A phenylalanine on a helix, with nonpolar side chains and lysines nearby, is the landmark of this site. The target was an ArnR1-like winged helix-turn-helix domain-containing protein from Methanosphaera, and its partner was a 94-residue minibinder.

Target sequence: MQSTEEIEKDILATLFKHGCIGKHHTPIINLCRNLNQYSCKEIKKGIKALRKQKYINLYKTYHGMDVRIVPSKLQEIKKIIALDQ

Starting binder: EEEEYKGLSPEERREKRAENFADIAIRVARGELLDKKSKKATLEKIAGYSLEEYQAMLDVIELQFYLGAPKKKRAKKFLRKLAKISRKKIKELS

Folding the sequences together gives this model.
């Protein structure tokens, strides 16, 4: 399975469903727990790829690293999640 | 509103506005802001949105429905109303 693109899609969809866009962010460990079909190592790799593409931001907090969707990329993210076009 | 945008570039303003709108749509999808006072405040707030902001609102709402995120009937109803307003405004501003 070419899982990098599927993992990226699943990460974005999970963040979106849980409202981690805009002002809200969540610890990376919550993604690992929500997407238990992937290892946390695979999730972190997908997060790194999404950050490089500027679809997400990482936030350092007192308890670790948090992640959120970049709101200005909404149209591109909609194509990734909702799309087979 | 205008004060929080002061000193920002056009691109930074668009990012900030998209951030604020995304928060409203997400909160409604989670079942928040559904009381009469909050709905009125929300409608008043979006009345001055630009074409780009209404397009972003519509994109967020459509994606929320695609993902099955809204659970409450009242939240779905209000999101559909916001989507309808956004489509109408996009036509007017185009």

All structures and shifts in binding were computed, not measured. At the start, binder helix 1 lay along the target loops around G22 and P71, while helix 3 faced that phenylalanine, F16, and the target helix bearing K78 and I81. Each candidate was made from the best design so far and compared with it.

## Candidate 1: R30→L

Binder R30, on helix 1, only grazed target H18, G19 and H24. With leucine there, the predicted verdict for binding was essentially no change, and arginine stayed. L30 just brushed target K17, suggesting that one marginal contact had replaced another.

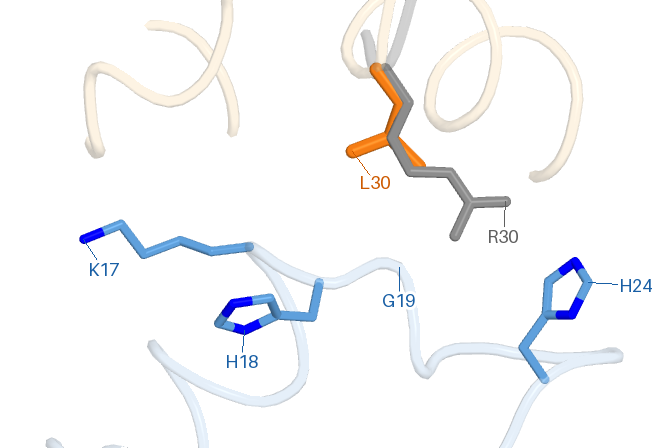
R30→L near target K17, H18, G19 and H24, with the old side chain gray, the new one orange and target residues blue. In every panel, a dashed line is a polar contact in that particular model; the description keeps to bonds found in a majority of the models.

## Candidate 2: V60→M

Binder V60, on helix 3, rested against target F16 and L74. Methionine sent predicted binding down and was dropped. The variant could not be placed reliably on the target, so crowding by the longer side chain was only a possible explanation.

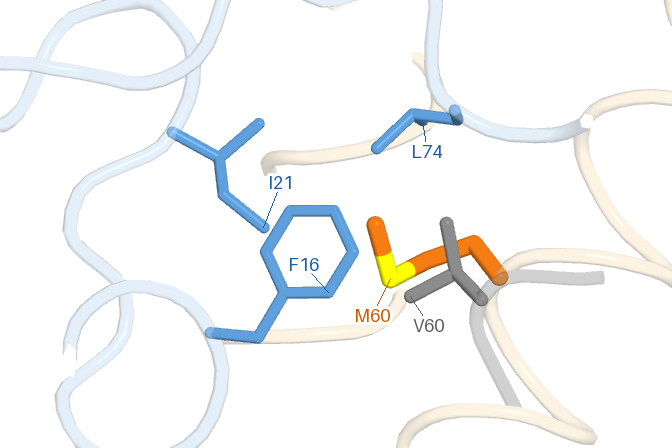
V60→M beside target F16, I21 and L74.

## Candidate 3: A18→L/A56→Y

Binder A18, on helix 1, lay against target P71, while A56, on helix 3, scarcely reached target L74. Under these changes, the modelled interface became far stronger, and both were carried forward.

L18 covered target P71 and S72, while Y56 pressed against P71 and L74 and hydrogen-bonded to the P71 backbone. Contacts shifted elsewhere too, with binder D23 gaining a hydrogen bond to the target K23 backbone. The larger side chains probably filled space around the proline ring, though neither could be credited alone.

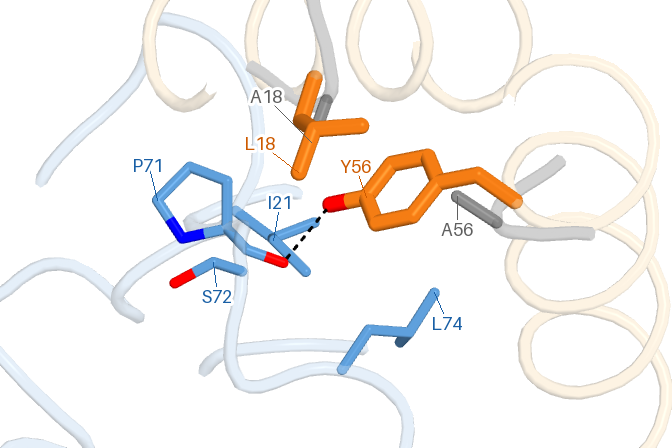
A18→L/A56→Y around target I21, P71, S72 and L74.

## Candidate 4: D23→T/Y66→K

Binder D23, on helix 1, touched target K23 and bonded to its backbone, while Y66, on helix 3, covered target I81 and A82. In prediction, this variant looked like a worse binder and was set aside. T23 preserved the aspartate's contacts, but K66 found no stable partner and binder R30 lost target H24. Losing an aromatic ring over a nonpolar patch was a plausible cause, though it was not tested alone.

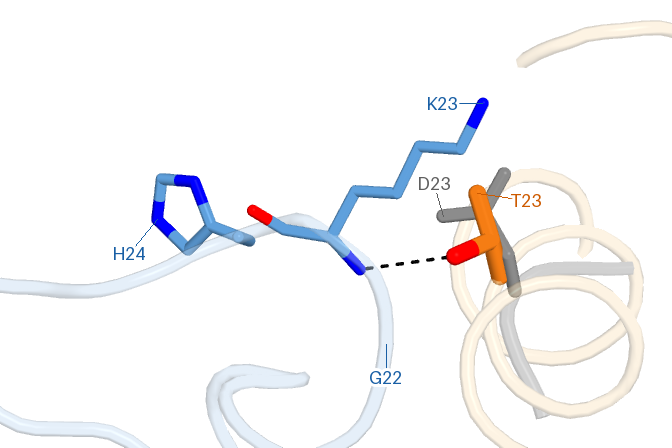
D23→T beside target G22, K23 and H24.

## Candidate 5: I26→V

Binder I26, on helix 1, sat against target G19. In the valine variant, predicted recognition of the target was better, making it the best design so far. V26 still met G19, while binder D23 gained contact with target G22 and binder V60 lost target F16. The helix may have settled differently against the loop, but the contacts gave no clear explanation.

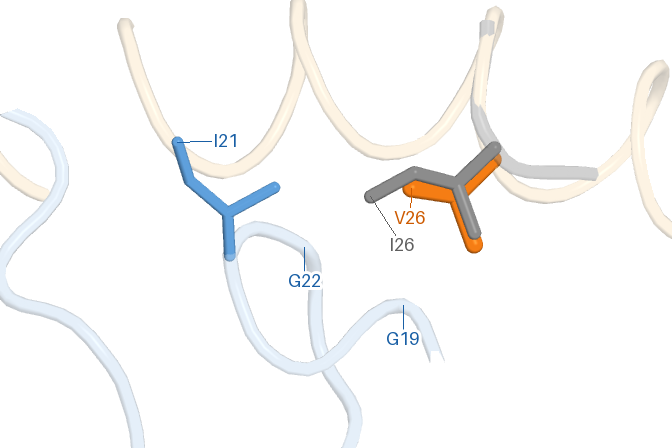
I26→V facing target G19, I21 and G22.

## Candidate 6: E15→D

Binder E15, on helix 1, hydrogen-bonded to both the side chain and backbone of target S72. The computed verdict on aspartate was impaired binding, so glutamate remained. D15 made only glancing contact with S72. It had the same charge but one methylene fewer, which pointed to insufficient reach.

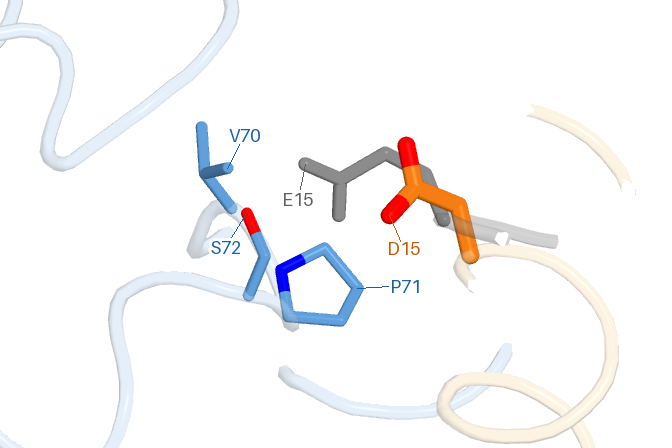
E15→D near target V70, P71 and S72.

## Candidate 7: E62→L

Binder E62, on helix 3, formed a salt bridge with target K78. With leucine on the binder, predicted binding fell, and the change was discarded. L62 had no lasting target contact. The likely cost was the lost charge pairing, which a hydrocarbon side chain cannot supply.

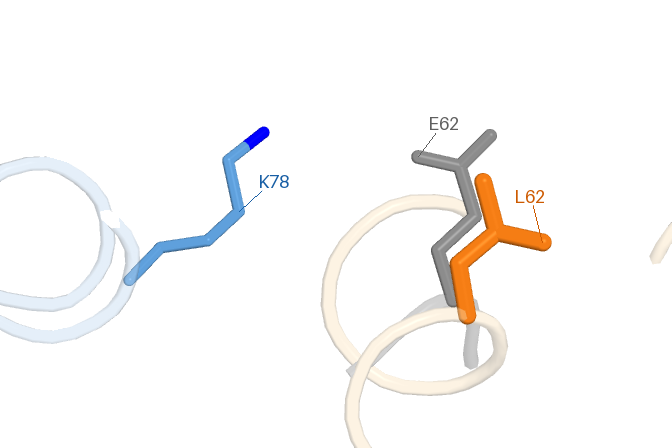
E62→L opposite target K78.

## Candidate 8: Y56→F/D59→E

On binder helix 3, Y56 touched target P71 and L74 and bonded to the P71 backbone. Binder D59 touched L74, hydrogen-bonded to target Q75 and formed a salt bridge with K78. Under the two changes, the predicted interface became weaker, and neither was kept.

F56 retained the ring contacts but lacked the hydroxyl for the hydrogen bond, while E59 held Q75 but lost L74 and K78. Either change could have been responsible, conservative as both seemed.

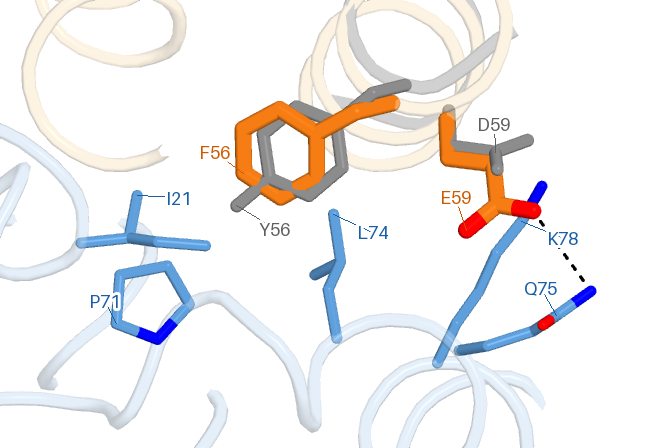
Y56→F/D59→E with target P71, L74, Q75 and K78.

## Candidate 9: D23→G/R30→H

Binder D23 lay against target G22 and K23, bonding to the latter's backbone, while binder R30 skimmed target H18, G19 and H24. The modelled variant looked like a poorer binder and was not retained. G23 hardly reached G22, although H30 met H18 and bonded to the target K17 backbone. Glycine's lost contacts and low helix propensity may have outweighed those additions.

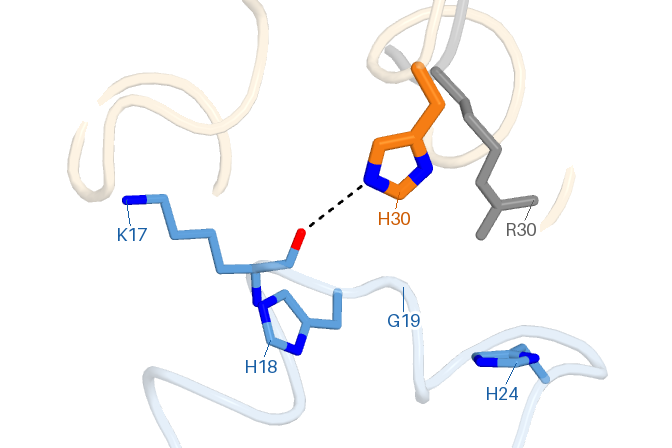
R30→H near target K17, H18, G19 and H24.

## Candidate 10: E4→R/V26→L

Binder E4, in a loop, made a salt bridge with target K23, and binder V26 touched target G19. Predicted recognition was intact, at about the same level, so the best design so far stood. R4 had no consistent partner, and L26 shifted onto target I21. The leucine might have offset the missing salt bridge, but the two effects could not be separated.

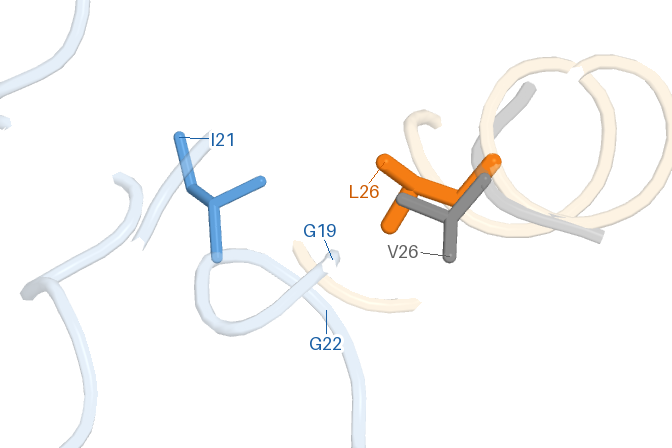
V26→L facing target G19, I21 and G22.

## Candidate 11: E15→N/L18→D

On binder helix 1, E15 hydrogen-bonded to target S72, and L18 covered target P71 and S72. With this pair introduced, the predicted verdict was a loss of binding strength, and it was dropped. N15 kept the hydrogen bonds and also touched P71, whereas D18 met only P71. Suspicion therefore fell on placing a charge against the nonpolar proline ring, though asparagine may have contributed.

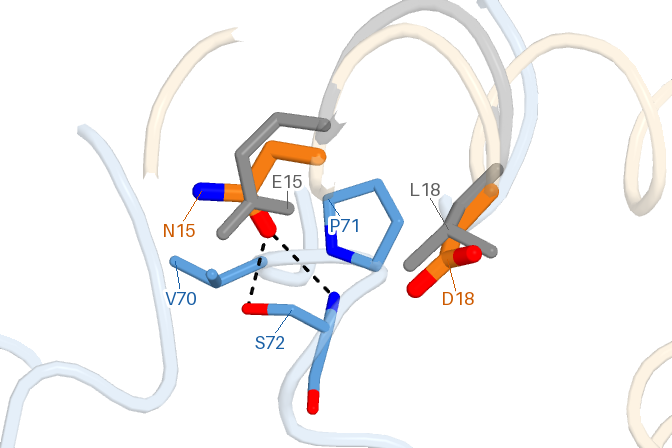
E15→N/L18→D beside target V70, P71 and S72.

## Candidate 12: L63→Q

Binder L63, on helix 3, nestled among target F16, K78 and I81. Glutamine took predicted binding far below the best design so far, and leucine stayed. No dependable bound arrangement emerged. A polar amide was probably ill suited to a surface formed by an aromatic ring, an isoleucine and the hydrocarbon stem of a lysine.

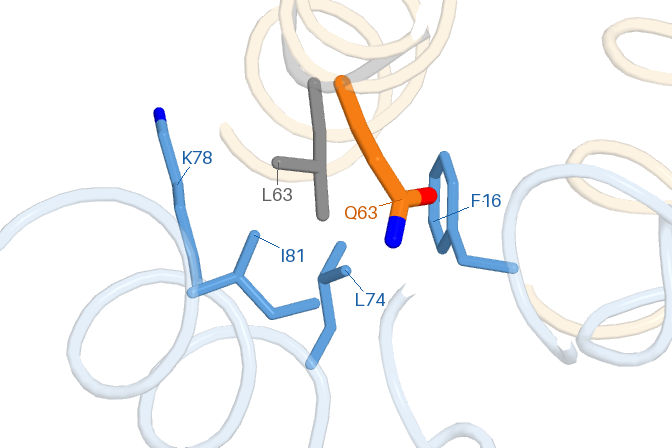
L63→Q laid onto the earlier design's pose, with target F16, L74, K78 and I81.

## Candidate 13: E4→W

Binder loop residue E4 paired with the positive charge of target K23. With tryptophan, the computed interface became weaker, and the change was rejected. W4 made no persistent target contact, so the salt bridge was apparently given up with nothing in return.

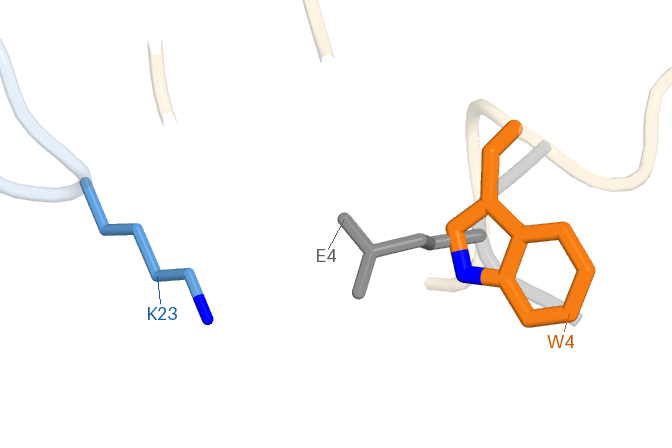
E4→W near target K23.

## Candidate 14: R30→E/L67→N

Binder R30 lightly touched target H18, G19 and H24, while L67, on helix 3, sat among target A13, F16, K17 and I81. This variant looked like a far worse binder in prediction and was discarded. Its position on the target was uncertain. Since position 30 had tolerated leucine, losing the nonpolar L67 seemed the likelier cause, although a penalty from glutamate could not be excluded.

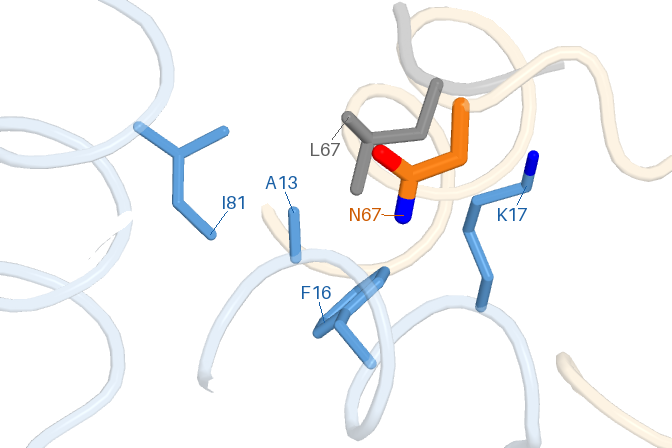
L67→N laid onto the earlier design's pose, with target A13, F16, K17 and I81.

## Candidate 15: L18→K/R30→L

Binder L18 rested on target P71 and S72, and binder R30 brushed target H18, G19 and H24. In this variant, predicted recognition was far poorer, and neither change was kept. Neither new side chain held a stable target contact, and binder E15 lost its hydrogen bonds to S72. R30→L alone had been neutral in the starting design, which implicated the charged lysine beside the proline.

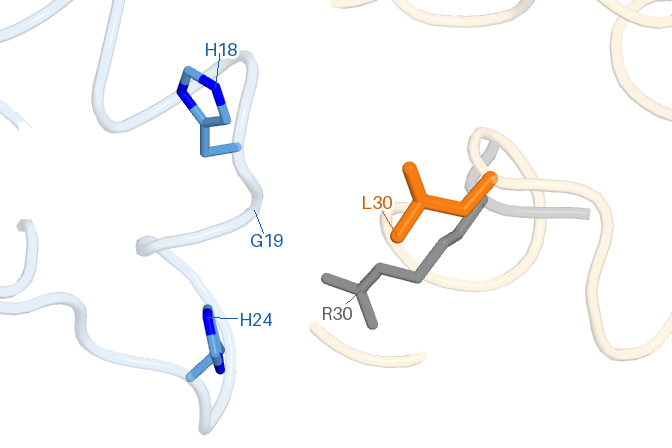
R30→L near target H18, G19 and H24.

## Candidate 16: A29→M/M57→L

Neither binder A29, on helix 1, nor M57, on helix 3, had sustained contact with the target. With both changed, the predicted verdict for binding was improvement, and both were adopted. M29 just reached target K17, H18 and G19, while L57 still had no regular partner there. Such light contacts did not explain the gain, and better packing within the binder was only a possibility.

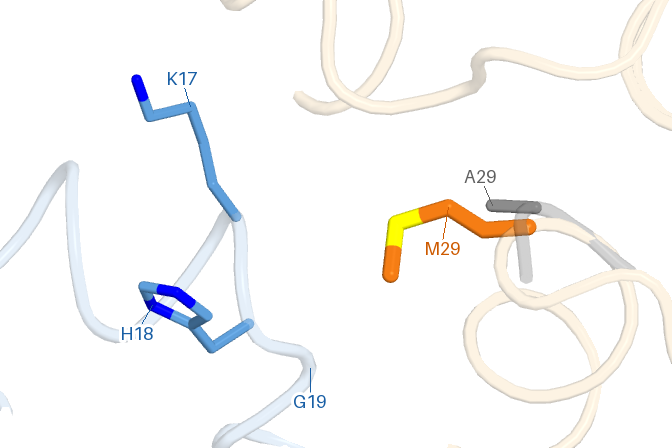
A29→M beside target K17, H18 and G19.

## The resulting design

The best design overall was candidate 16, carrying A18→L/I26→V/A29→M/A56→Y/M57→L. It was predicted to bind far better than the start, with a confidently modelled interface.

Final binder: EEEEYKGLSPEERREKRLENFADIAVRVMRGELLDKKSKKATLEKIAGYSLEEYQYLLDVIELQFYLGAPKKKRAKKFLRKLAKISRKKIKELS

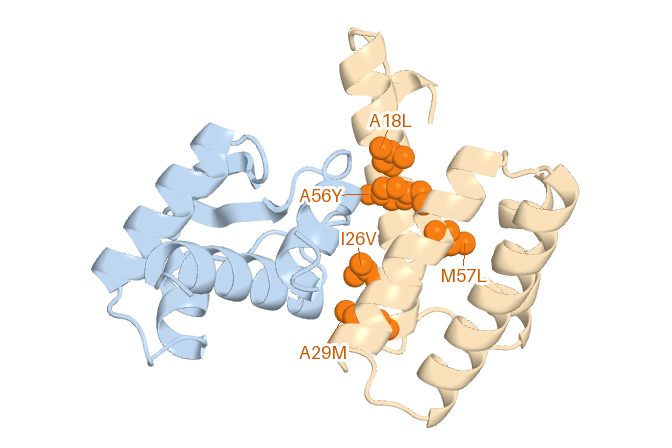
The whole final complex, with the target pale blue, the binder pale orange and side chains that differ from the start as orange spheres.

The predictions favored nonpolar cover on two patches of this target. Binder L63 and L67 sat against target F16 and I81, with the ring of Y66 alongside. Around target P71, the favored pairing was leucine at binder position 18 and tyrosine at 56, whose hydroxyl could bond to the target backbone.

Around these patches, they favored acidic side chains of suitable reach: binder E15 for target S72, D23 for the target K23 backbone, E4 for that lysine's charge, and D59 and E62 for target K78. Valine did better than isoleucine at binder position 26, and M29 with L57 helped as a pair.

Above all, the predictions argued against a polar residue at binder position 63 and, on the evidence of paired changes, against polarity at 67 or charge at 18. They also disfavored methionine at 60, shortening E15 to aspartate, and giving up a salt bridge for a side chain that found no partner.